# Shaping a nanobody against an MmcB family DNA repair protein

An aspartate on a beta strand stands out at this site, holding a negative charge beside a run of leucines, with a second aspartate and a hydrophobic stretch of helix nearby. The target is an MmcB family DNA repair protein from Alphaproteobacteria, and the binder is a 125-residue nanobody. All structures and binding outcomes here come from computation, not measurement.

Target sequence: MALDLSRNLRPEEVAEGLARGVCRLLDAMGYTPLCEAPLGTGRRADVLALRANGRFAIVEIKSGLADFRADQKWPDYLAHCDRFYFAVASSFPLEVLPAETGLIIADRFGADLLREAPLAPMSAGLRRRQAVRFGRIAANRLRFLYGELA

Starting nanobody: QVQLVESGGGLVQAGGSLRLSCAASGRTFSIRRTGWFRQAPGKEREFVAAILSRGGVAYYADSVKGRFTISRDNAKNTVYLQMNSLKPEDTAVYYCAALRSAANAFTEPENPDYWGQGTQVTVSS

The predicted pose of the binder on its target:
């Protein structure tokens, strides 16, 4: 059985590269990013990021136009963060993205904040639950990493 | 330090065209965005257009989309604003601005790190 060894990147490989650039930007913005974060709703954020002041950002990475068009449920993320961003490559047609969100241009080496997200504060209850979820996910991933390094 | 020097302003009739230039000098390698703001008398300074070093992405205020084009000549460290179909409402002092930070949006006038002295554009009816 022959494998496709083409140099064309699959959508998931593009998204992984964009996530690396996004995480570097989020760090420069004062966030600690957690990739592929389950939200307890059946949805998973591409990046969930936490600032020292307890505010959360979600970044949803779109590898291409088909990826964006297939996602009809992205507004569900808005209740789960204080600021919401789309992140896309420089080749993405920016005009198709909602004007009401933040916007990040990324590649695998870095990213730039093009449009700041409006601040929409989370409810206090959800903020508390999100902080506990963030910490438990991060701690469990760290335990897994040490088990593999040991 | 970065210095920005604008040129190309002037008087032009409505419907006419004008090209602004912004020459950058100094430690320009860290600049991530260069672009233009404008300020009409009695109004606040407003974003016009910018070009992002990452991928050369150009973006515009809604009021100028389709009429203005921003471009960059990397060899000359110069950014251009081609202004077509000019209207009297485009009359303003146009300022070149540059931003080093990846983490701040260029479109907010408090965010750019460097500013030119400004060049007057006057569009007569």
């Amino acid at each position: 059985m022959a494998l496709d060894l083409s140099r064309n990147l699959r959508p998931e490989e593009v998204a992984e590269g964009l996530a690396r650039g996004v995480c570097r930007l989020l760090d420069a913005m004062g966030y600690t990013p957690l990739c592929e974060a389950p939200l307890g709703t059946g949805r998973r954020a591409d990046v969930l990021a936490l600032r020292a002041n307890g505010r959360f950002a979600i970044v949803e990475i779109k590898s291409g136009l088909a990826d964006f068009r297939a996602d009809q449920k992205w507004p569900d993320y808005l209740a789960h963060c204080d600021r919401f961003y789309f992140a896309v490559a420089s080749s993405f047609p920016l005009e198709v993205l909602p004007a009401e969100t933040g916007l990040i241009i990324a590649d695998r080496f870095g990213a730039d904040l093009l449009r700041e997200a409006p601040l929409a504060p989370m409810s206090a209850g959800l903020r508390r639950r999100q902080a506990v979820r963030f910490g438990r996910i991060a701690a469990n991933r760290l335990r897994f990493l040490y088990g593999e390094l040991a | 330090q970065v210095q920005l020097v604008e040129s190309g302003g002037g008087l032009v009739q409505a419907g006419g065209s004008l090209r602004l230039s912004c020459a950058a000098s100094g430690r320009t390698f860290s600049i991530r965005r260069t672009g233009w703001f404008r300020q009409a008398p009695g109004k606040e300074r407003e974003f016009v257009a910018a070009i992002l070093s990452r991928g050369g992405v150009a973006y515009y205020a809604d009021s100028v989309k389709g009429r203005f084009t921003i471009s960059r000549d990397n060899a000359k460290n110069t950014v251009y604003l081609q202004m077509n179909s000019l209207k009297p409402e485009d009359t303003a002092v146009y300022y070149c601005a540059a931003l080093r930070s990846a983490a701040n949006a260029f479109t907010e006038p408090e965010n750019p790190d460097y500013w030119g002295q400004g060049t007057q554009v006057t569009v007569s009816s």

Numbering runs sequentially along each chain and follows no antibody scheme. At the start, that aspartate, target D112, forms salt bridges with binder R32 and R33 in CDR1 and R54 in CDR2. Binder L52, V57 and Y59, also in CDR2, rest against target I105, S90 and L114 respectively. In CDR3, A102 makes a backbone hydrogen bond with target L113, and A103 meets target M29.

Each mutant is built on, and compared with, the best design so far, called the template.

## 1. S53R/R100E

Does the S53R/R100E mutant lose affinity for the target? No, it is predicted to gain affinity, and it becomes the template.

Neither binder position, 53 in CDR2 or 100 in CDR3, holds a steady contact with the target before or after. The contacts do not explain the gain, and neither change can be credited alone.

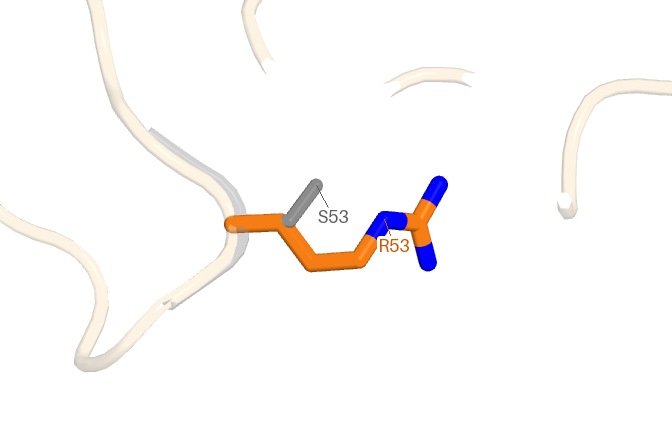
S53R, with no target residue near enough to draw; close-ups show the old side chain in gray, the new one in orange and any target residues in blue. Each close-up shows one of several predicted models, with close polar atoms joined by dashes; the description keeps to bonds found in a majority of the models.

## 2. Y59F/A102R

Would Y59F/A102R hurt how this binder sticks to the target? Yes, it is predicted to hurt badly, and the template stays.

Binder F59 lacks the tyrosine hydroxyl but still lies against target L114, and also reaches R115. Binder R102 keeps the contact with target D112 and the backbone bond to L113, and extends to L25. Placing a charge against that leucine may be costly, though the two changes are not tested apart.

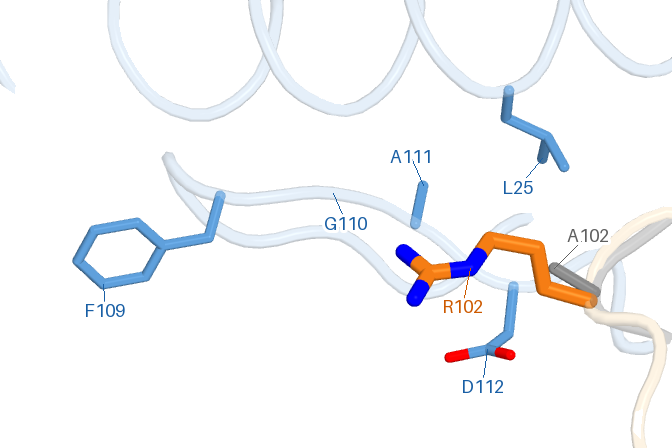
A102R beside target L25, F109, G110, A111 and D112.

## 3. R33A

How does R33A stack up against the template on binding? It comes out ahead in the prediction and is carried forward.

Alanine gives up this CDR1 position's salt bridge to target D112 and its hydrogen bond to the L113 backbone. Binder L52 and A102 also leave target D112, and A102 loses its backbone bond. In exchange, binder R32 bonds to the backbone of target A111, binder V57 reaches target I105, and binder Y59 bonds to target R115. With two other arginines already at the aspartate, R33 may be more crowding than help.

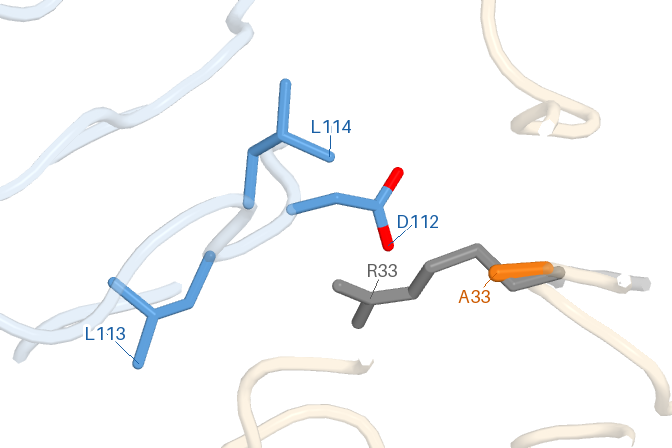
R33A with target D112, L113 and L114.

## 4. F29S

Does F29S cost the binder affinity? No, predicted affinity is preserved, and the template keeps F29.

This CDR1 position makes no lasting contact as either phenylalanine or serine, which fits the small consequence of removing the ring.

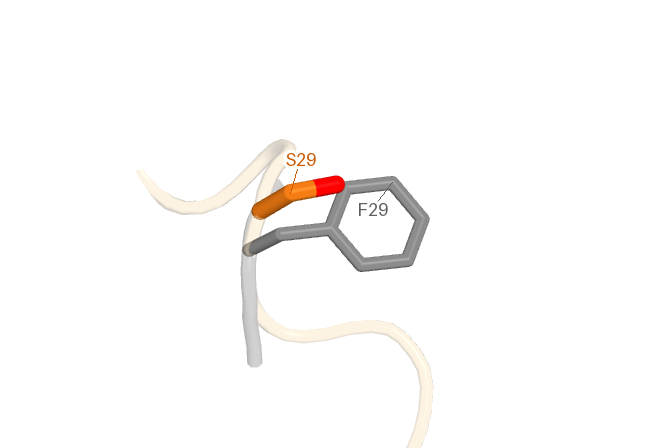
F29S, with no target residue close enough to show.

## 5. Y59R

Would Y59R weaken the binder's hold? Yes, the predicted loss is large, and the change is dropped.

In the template, binder Y59 sits against target L114 and hydrogen-bonds to R115. The mutant cannot be placed on the target reliably, so its contacts are unknown. A plausible reading is that arginine removes an aromatic face from the leucine while bringing positive charge toward target R115.

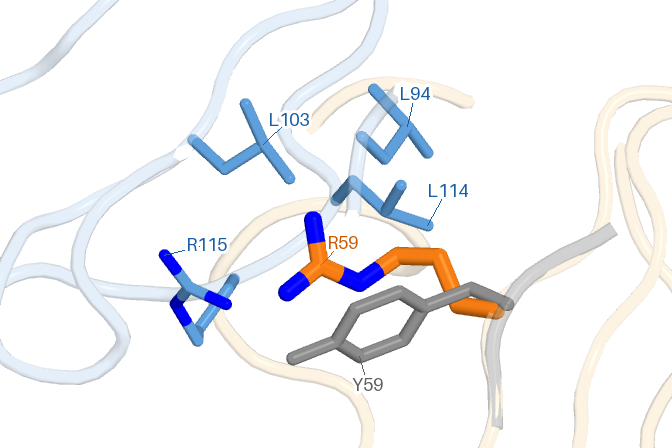
Y59R laid onto the template's pose, near target L94, L103, L114 and R115.

## 6. A102Y

Where does A102Y stand against the template? It is roughly level in predicted binding and is not kept.

Binder A102 only grazes target L25. Tyrosine settles against target L25 and A28 and hydrogen-bonds to the A111 backbone, while binder R32 loses its own bond to that backbone. There seems to be room for a ring, but no net reward.

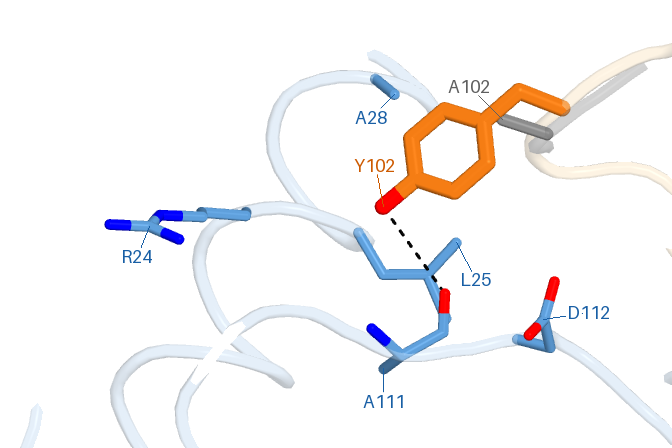
A102Y among target R24, L25, A28, A111 and D112.

## 7. V57W/F106L

Does the V57W/F106L mutant lose affinity? Yes, predicted affinity falls sharply, so the template stands.

Binder W57 retains valine's contacts with target S90 and I105, adds L94 and L114, and bonds to the S90 backbone. In CDR3, where F106 only brushes target L113, L106 forms backbone bonds with target L113 and L114. Despite these and other new contacts, binder L52 and R54 both lose target I105. The bulky tryptophan may push CDR2 out of position, although either change could be responsible.

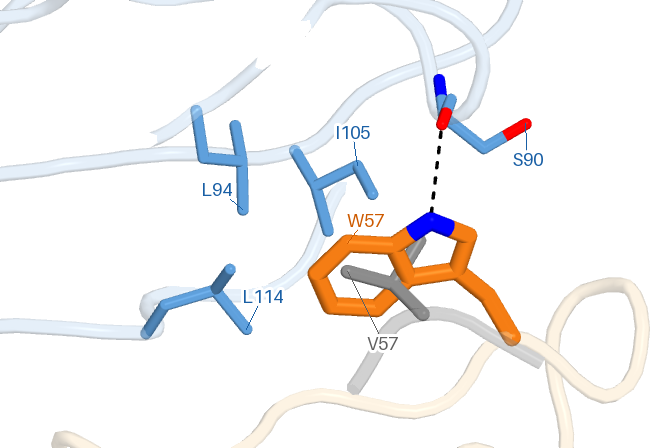
V57W with target S90, L94, I105 and L114.

## 8. V57A

Would V57A hurt binding? No, it is expected to have no real effect, and V57 stays.

Alanine keeps target S90 but no longer reaches I105, and binder L52 loses target L114. Meanwhile binder Y59 picks up target L94 and L103, and binder T107 bonds to the target L114 backbone. These gains may offset the losses.

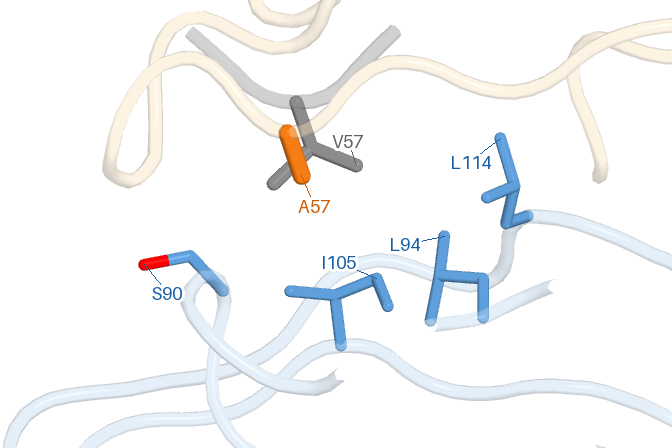
V57A next to target S90, L94, I105 and L114.

## 9. L52E/R54G/Y59K/N104G

How does L52E/R54G/Y59K/N104G compare with the template? It falls far behind in predicted binding and is discarded.

No dependable pose emerges. In the template, binder L52 covers target I105 and L114, binder R54 bridges to target D107 and D112, and binder Y59 meets target L114 and R115; N104 in CDR3 hardly touches the target. Putting charges on hydrophobic contacts while deleting salt bridges is a likely cause, but the blame cannot be divided.

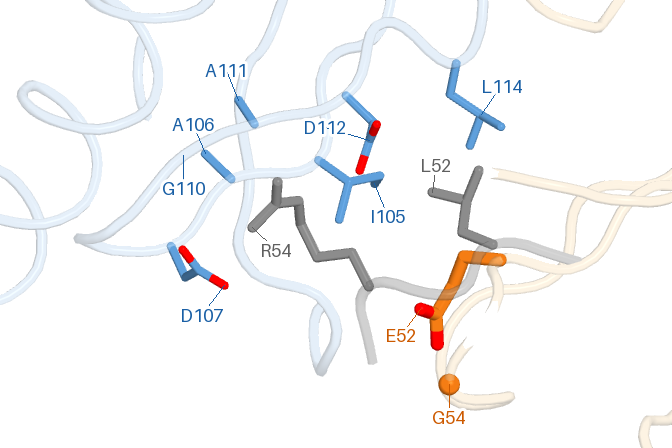
R54G and L52E laid onto the template's pose, with target I105, D107, D112 and L114 among the residues drawn.

## 10. A103L/T107I

Does A103L/T107I give up affinity? Yes, affinity is lost in the prediction, and neither change is kept.

Binder L103 contacts the same target residues as alanine, A28 and M29. Further along CDR3, I107 rests on target R115, which threonine only skims. The contacts do not clearly explain the loss; the added hydrophobic bulk may simply fit less well.

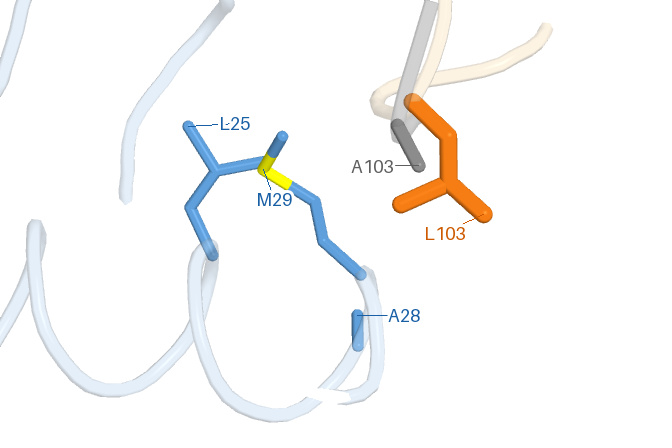
A103L facing target L25, A28 and M29.

## 11. R32F/L52N/R54N/A105I

Would R32F/L52N/R54N/A105I loosen the binder's grip? Yes, it is predicted to do so severely, and the template is unchanged.

The mutant has no trustworthy pose. It removes both binder arginines that pair with target D112, makes binder position 52 polar beside target I105 and L114, and enlarges binder A105, which lies against target L113 and R115. Any of these could contribute.

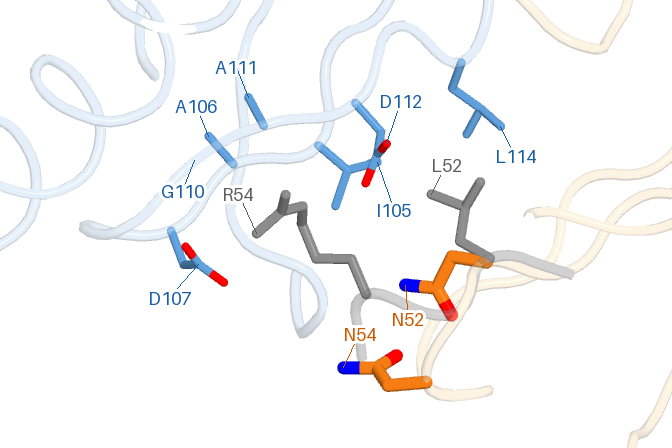
R54N and L52N laid onto the template's pose, near target I105, D107, D112 and L114.

## 12. A102Y/A103T

How does A102Y/A103T measure up? Its predicted binding is about level with the template, which stays.

Binder Y102 contacts target L25, A28 and D112 and makes a backbone bond with L113. Binder T103 keeps target A28 and M29 and adds L25. Against that, binder R32 loses its bond to target A111, and binder R54 loses its packing against target D107, so the trade may be even.

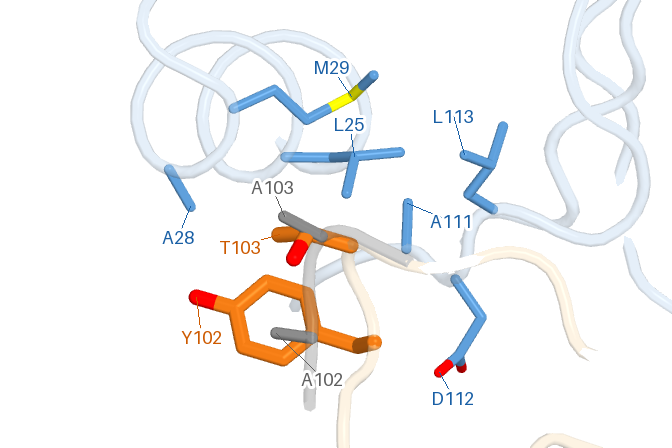
A103T and A102Y with target L25, A28, M29, A111, D112 and L113.

## 13. A102F

Does the A102F mutant lose affinity? No, computed affinity holds about steady, and the template retains alanine.

Like tyrosine, phenylalanine lies against target L25 and A28. Again binder R32 loses its bond to target A111, and binder R54 its packing on target D107. With or without a hydroxyl, a ring here appears merely tolerated.

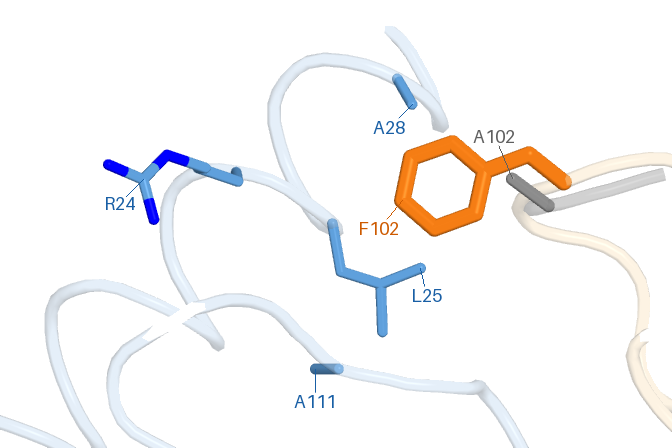
A102F beside target R24, L25, A28 and A111.

## 14. R54S

Would R54S hurt how the binder sticks? Yes, it is predicted to hurt a great deal, so R54 stays.

Binder R54 lies along target I105, A106, D107, G110 and A111 and forms salt bridges with D107 and D112. Serine scarcely reaches the two aspartates. Binder A102 regains target D112 and its backbone bond with L113, but that does not compensate. This lone change suggests that the acidic patch needs arginine's reach, its charge, or both.

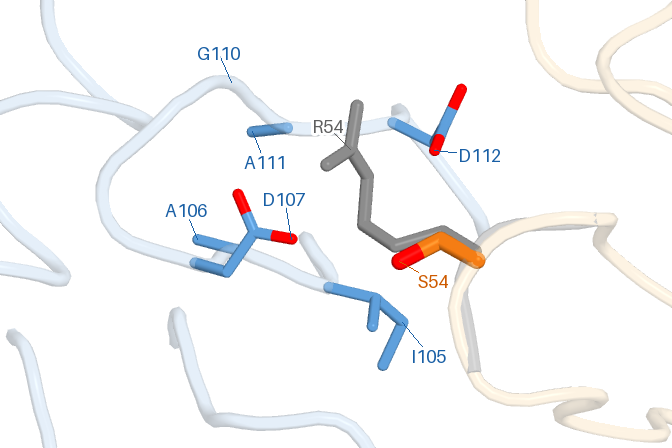
R54S with target I105, A106, D107, G110, A111 and D112.

## 15. A103S

How does A103S stack up against the template? The two are roughly even in modelled binding, and the change is not adopted.

Serine turns alanine's packing on target A28 and M29 into glancing contact, while binder A102 recovers target D112 and the backbone bond with L113. A small polar side chain seems acceptable beside this helix.

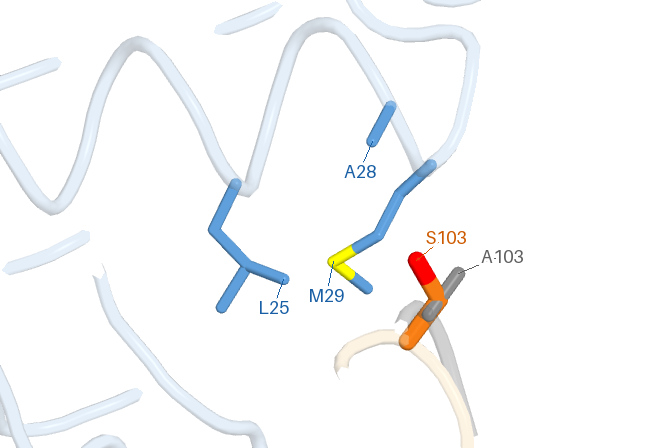
A103S near target L25, A28 and M29.

## 16. L52M/A105L

Does L52M/A105L lose affinity for the target? Yes, the predicted drop is steep, and both changes are left behind.

Binder L52 normally contacts target I105 and L114, and binder A105 contacts target L113 and R115. The mutant yields no reliable pose. Both replacements remain hydrophobic, which points toward size or shape. Both mutants that enlarge binder A105 fare poorly, but both also change L52, so the effects cannot be separated.

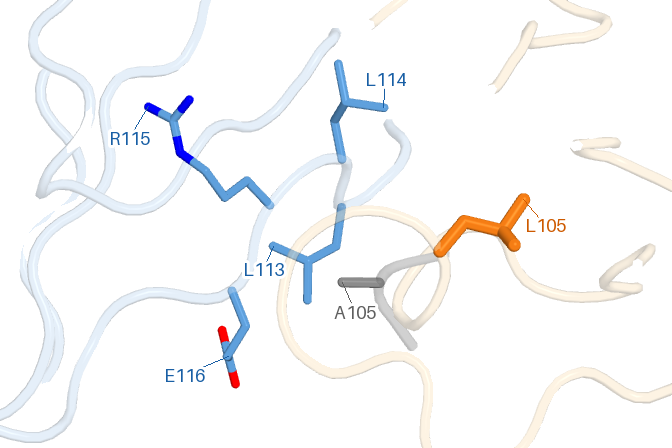
A105L laid onto the template's pose, beside target L113, L114, R115 and E116.

## 17. R54L/A103D/N104A/F106I

Would R54L/A103D/N104A/F106I harm binding? Yes, a large loss is predicted, and the template holds.

Binder L54 still touches target I105, A106 and A111 but cannot form salt bridges. Binder D103 keeps target M29 and loses A28, while binder positions 104 and 106 remain marginal. Losing the charge at 54 fits the R54S result, though an acid beside the hydrophobic helix may add to the cost.

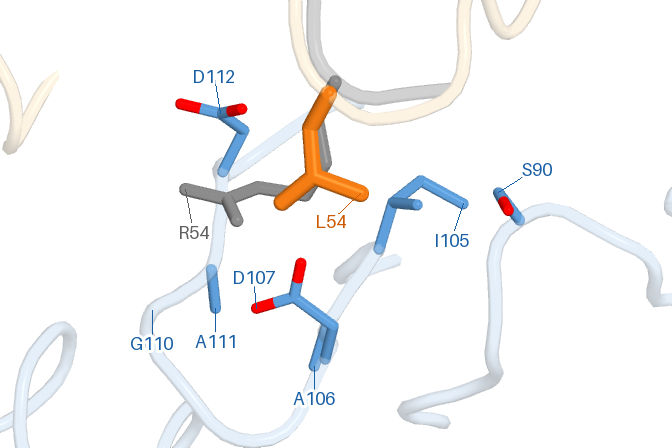
R54L among target S90, I105, A106, D107, G110, A111 and D112.

## 18. F29S/Y59W/A103T/N104R

How does F29S/Y59W/A103T/N104R fare against the template? It is ahead on predicted binding, and all four changes are kept.

Binder W59 stays on target L114 without the hydrogen bond to R115, and binder T103 keeps target A28 and M29. Binder R104 only brushes target L113, and binder S29 has no steady contact. Elsewhere, binder L52 and A102 return to target D112, and A102 regains its backbone bond with target L113. Binder R32, V57 and A105 lose target A111, I105 and L113 respectively. A broader ring on the leucine may help, but no mutant isolates the source of the gain.

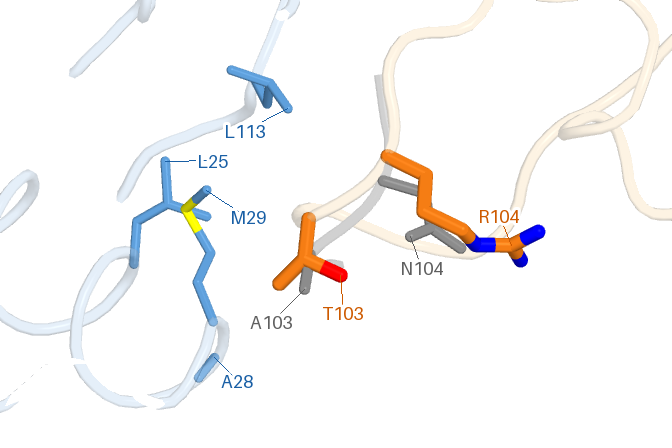
A103T and N104R with target L25, A28, M29 and L113.

## The resulting design

Mutant 18 is the best overall. It carries F29S/R33A/S53R/Y59W/R100E/A103T/N104R, its predicted binding is far better than the starting nanobody's, and its interface is modelled with confidence.

Final nanobody: QVQLVESGGGLVQAGGSLRLSCAASGRTSSIRATGWFRQAPGKEREFVAAILRRGGVAWYADSVKGRFTISRDNAKNTVYLQMNSLKPEDTAVYYCAALESATRAFTEPENPDYWGQGTQVTVSS

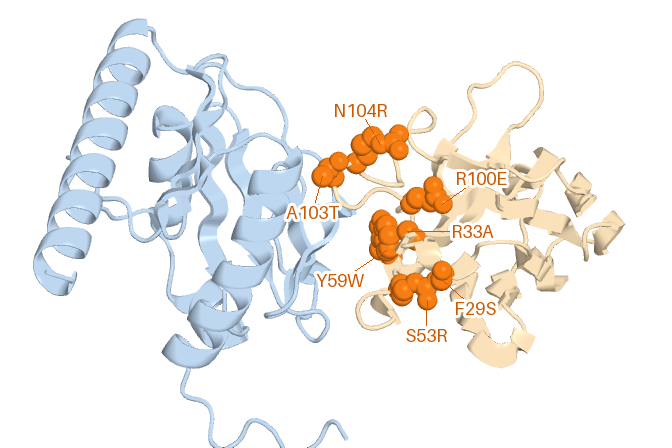
The whole final complex, with the target in pale blue, the binder in pale orange and side chains that differ from the start as orange spheres.

## What does this target want from a binder?

The predictions favor an arginine at binder position 54, spanning target D107 and D112; every mutant that replaces it does far worse. Binder R32 also pairs with target D112, but a further arginine at 33 is better replaced by alanine.

Beside those charges, they favor hydrophobic cover for target I105 and L114, from leucine at binder position 52 and tyrosine or tryptophan at 59. Valine or alanine serves at binder position 57, against target S90.

In CDR3, small side chains suffice: alanine at 102, whose backbone pairs with target L113; alanine, serine or threonine at 103, facing target A28 and M29; and alanine at 105, against target R115. Aromatic rings at 102 add contacts without improving predicted binding.

The clearest things to avoid are removing binder R54 and putting arginine at 59. Replacing L52, adding bulk at 57, 103 or 105, and placing charge at 102 or 103 also look unfavorable, though that evidence comes only from mutants with several changes.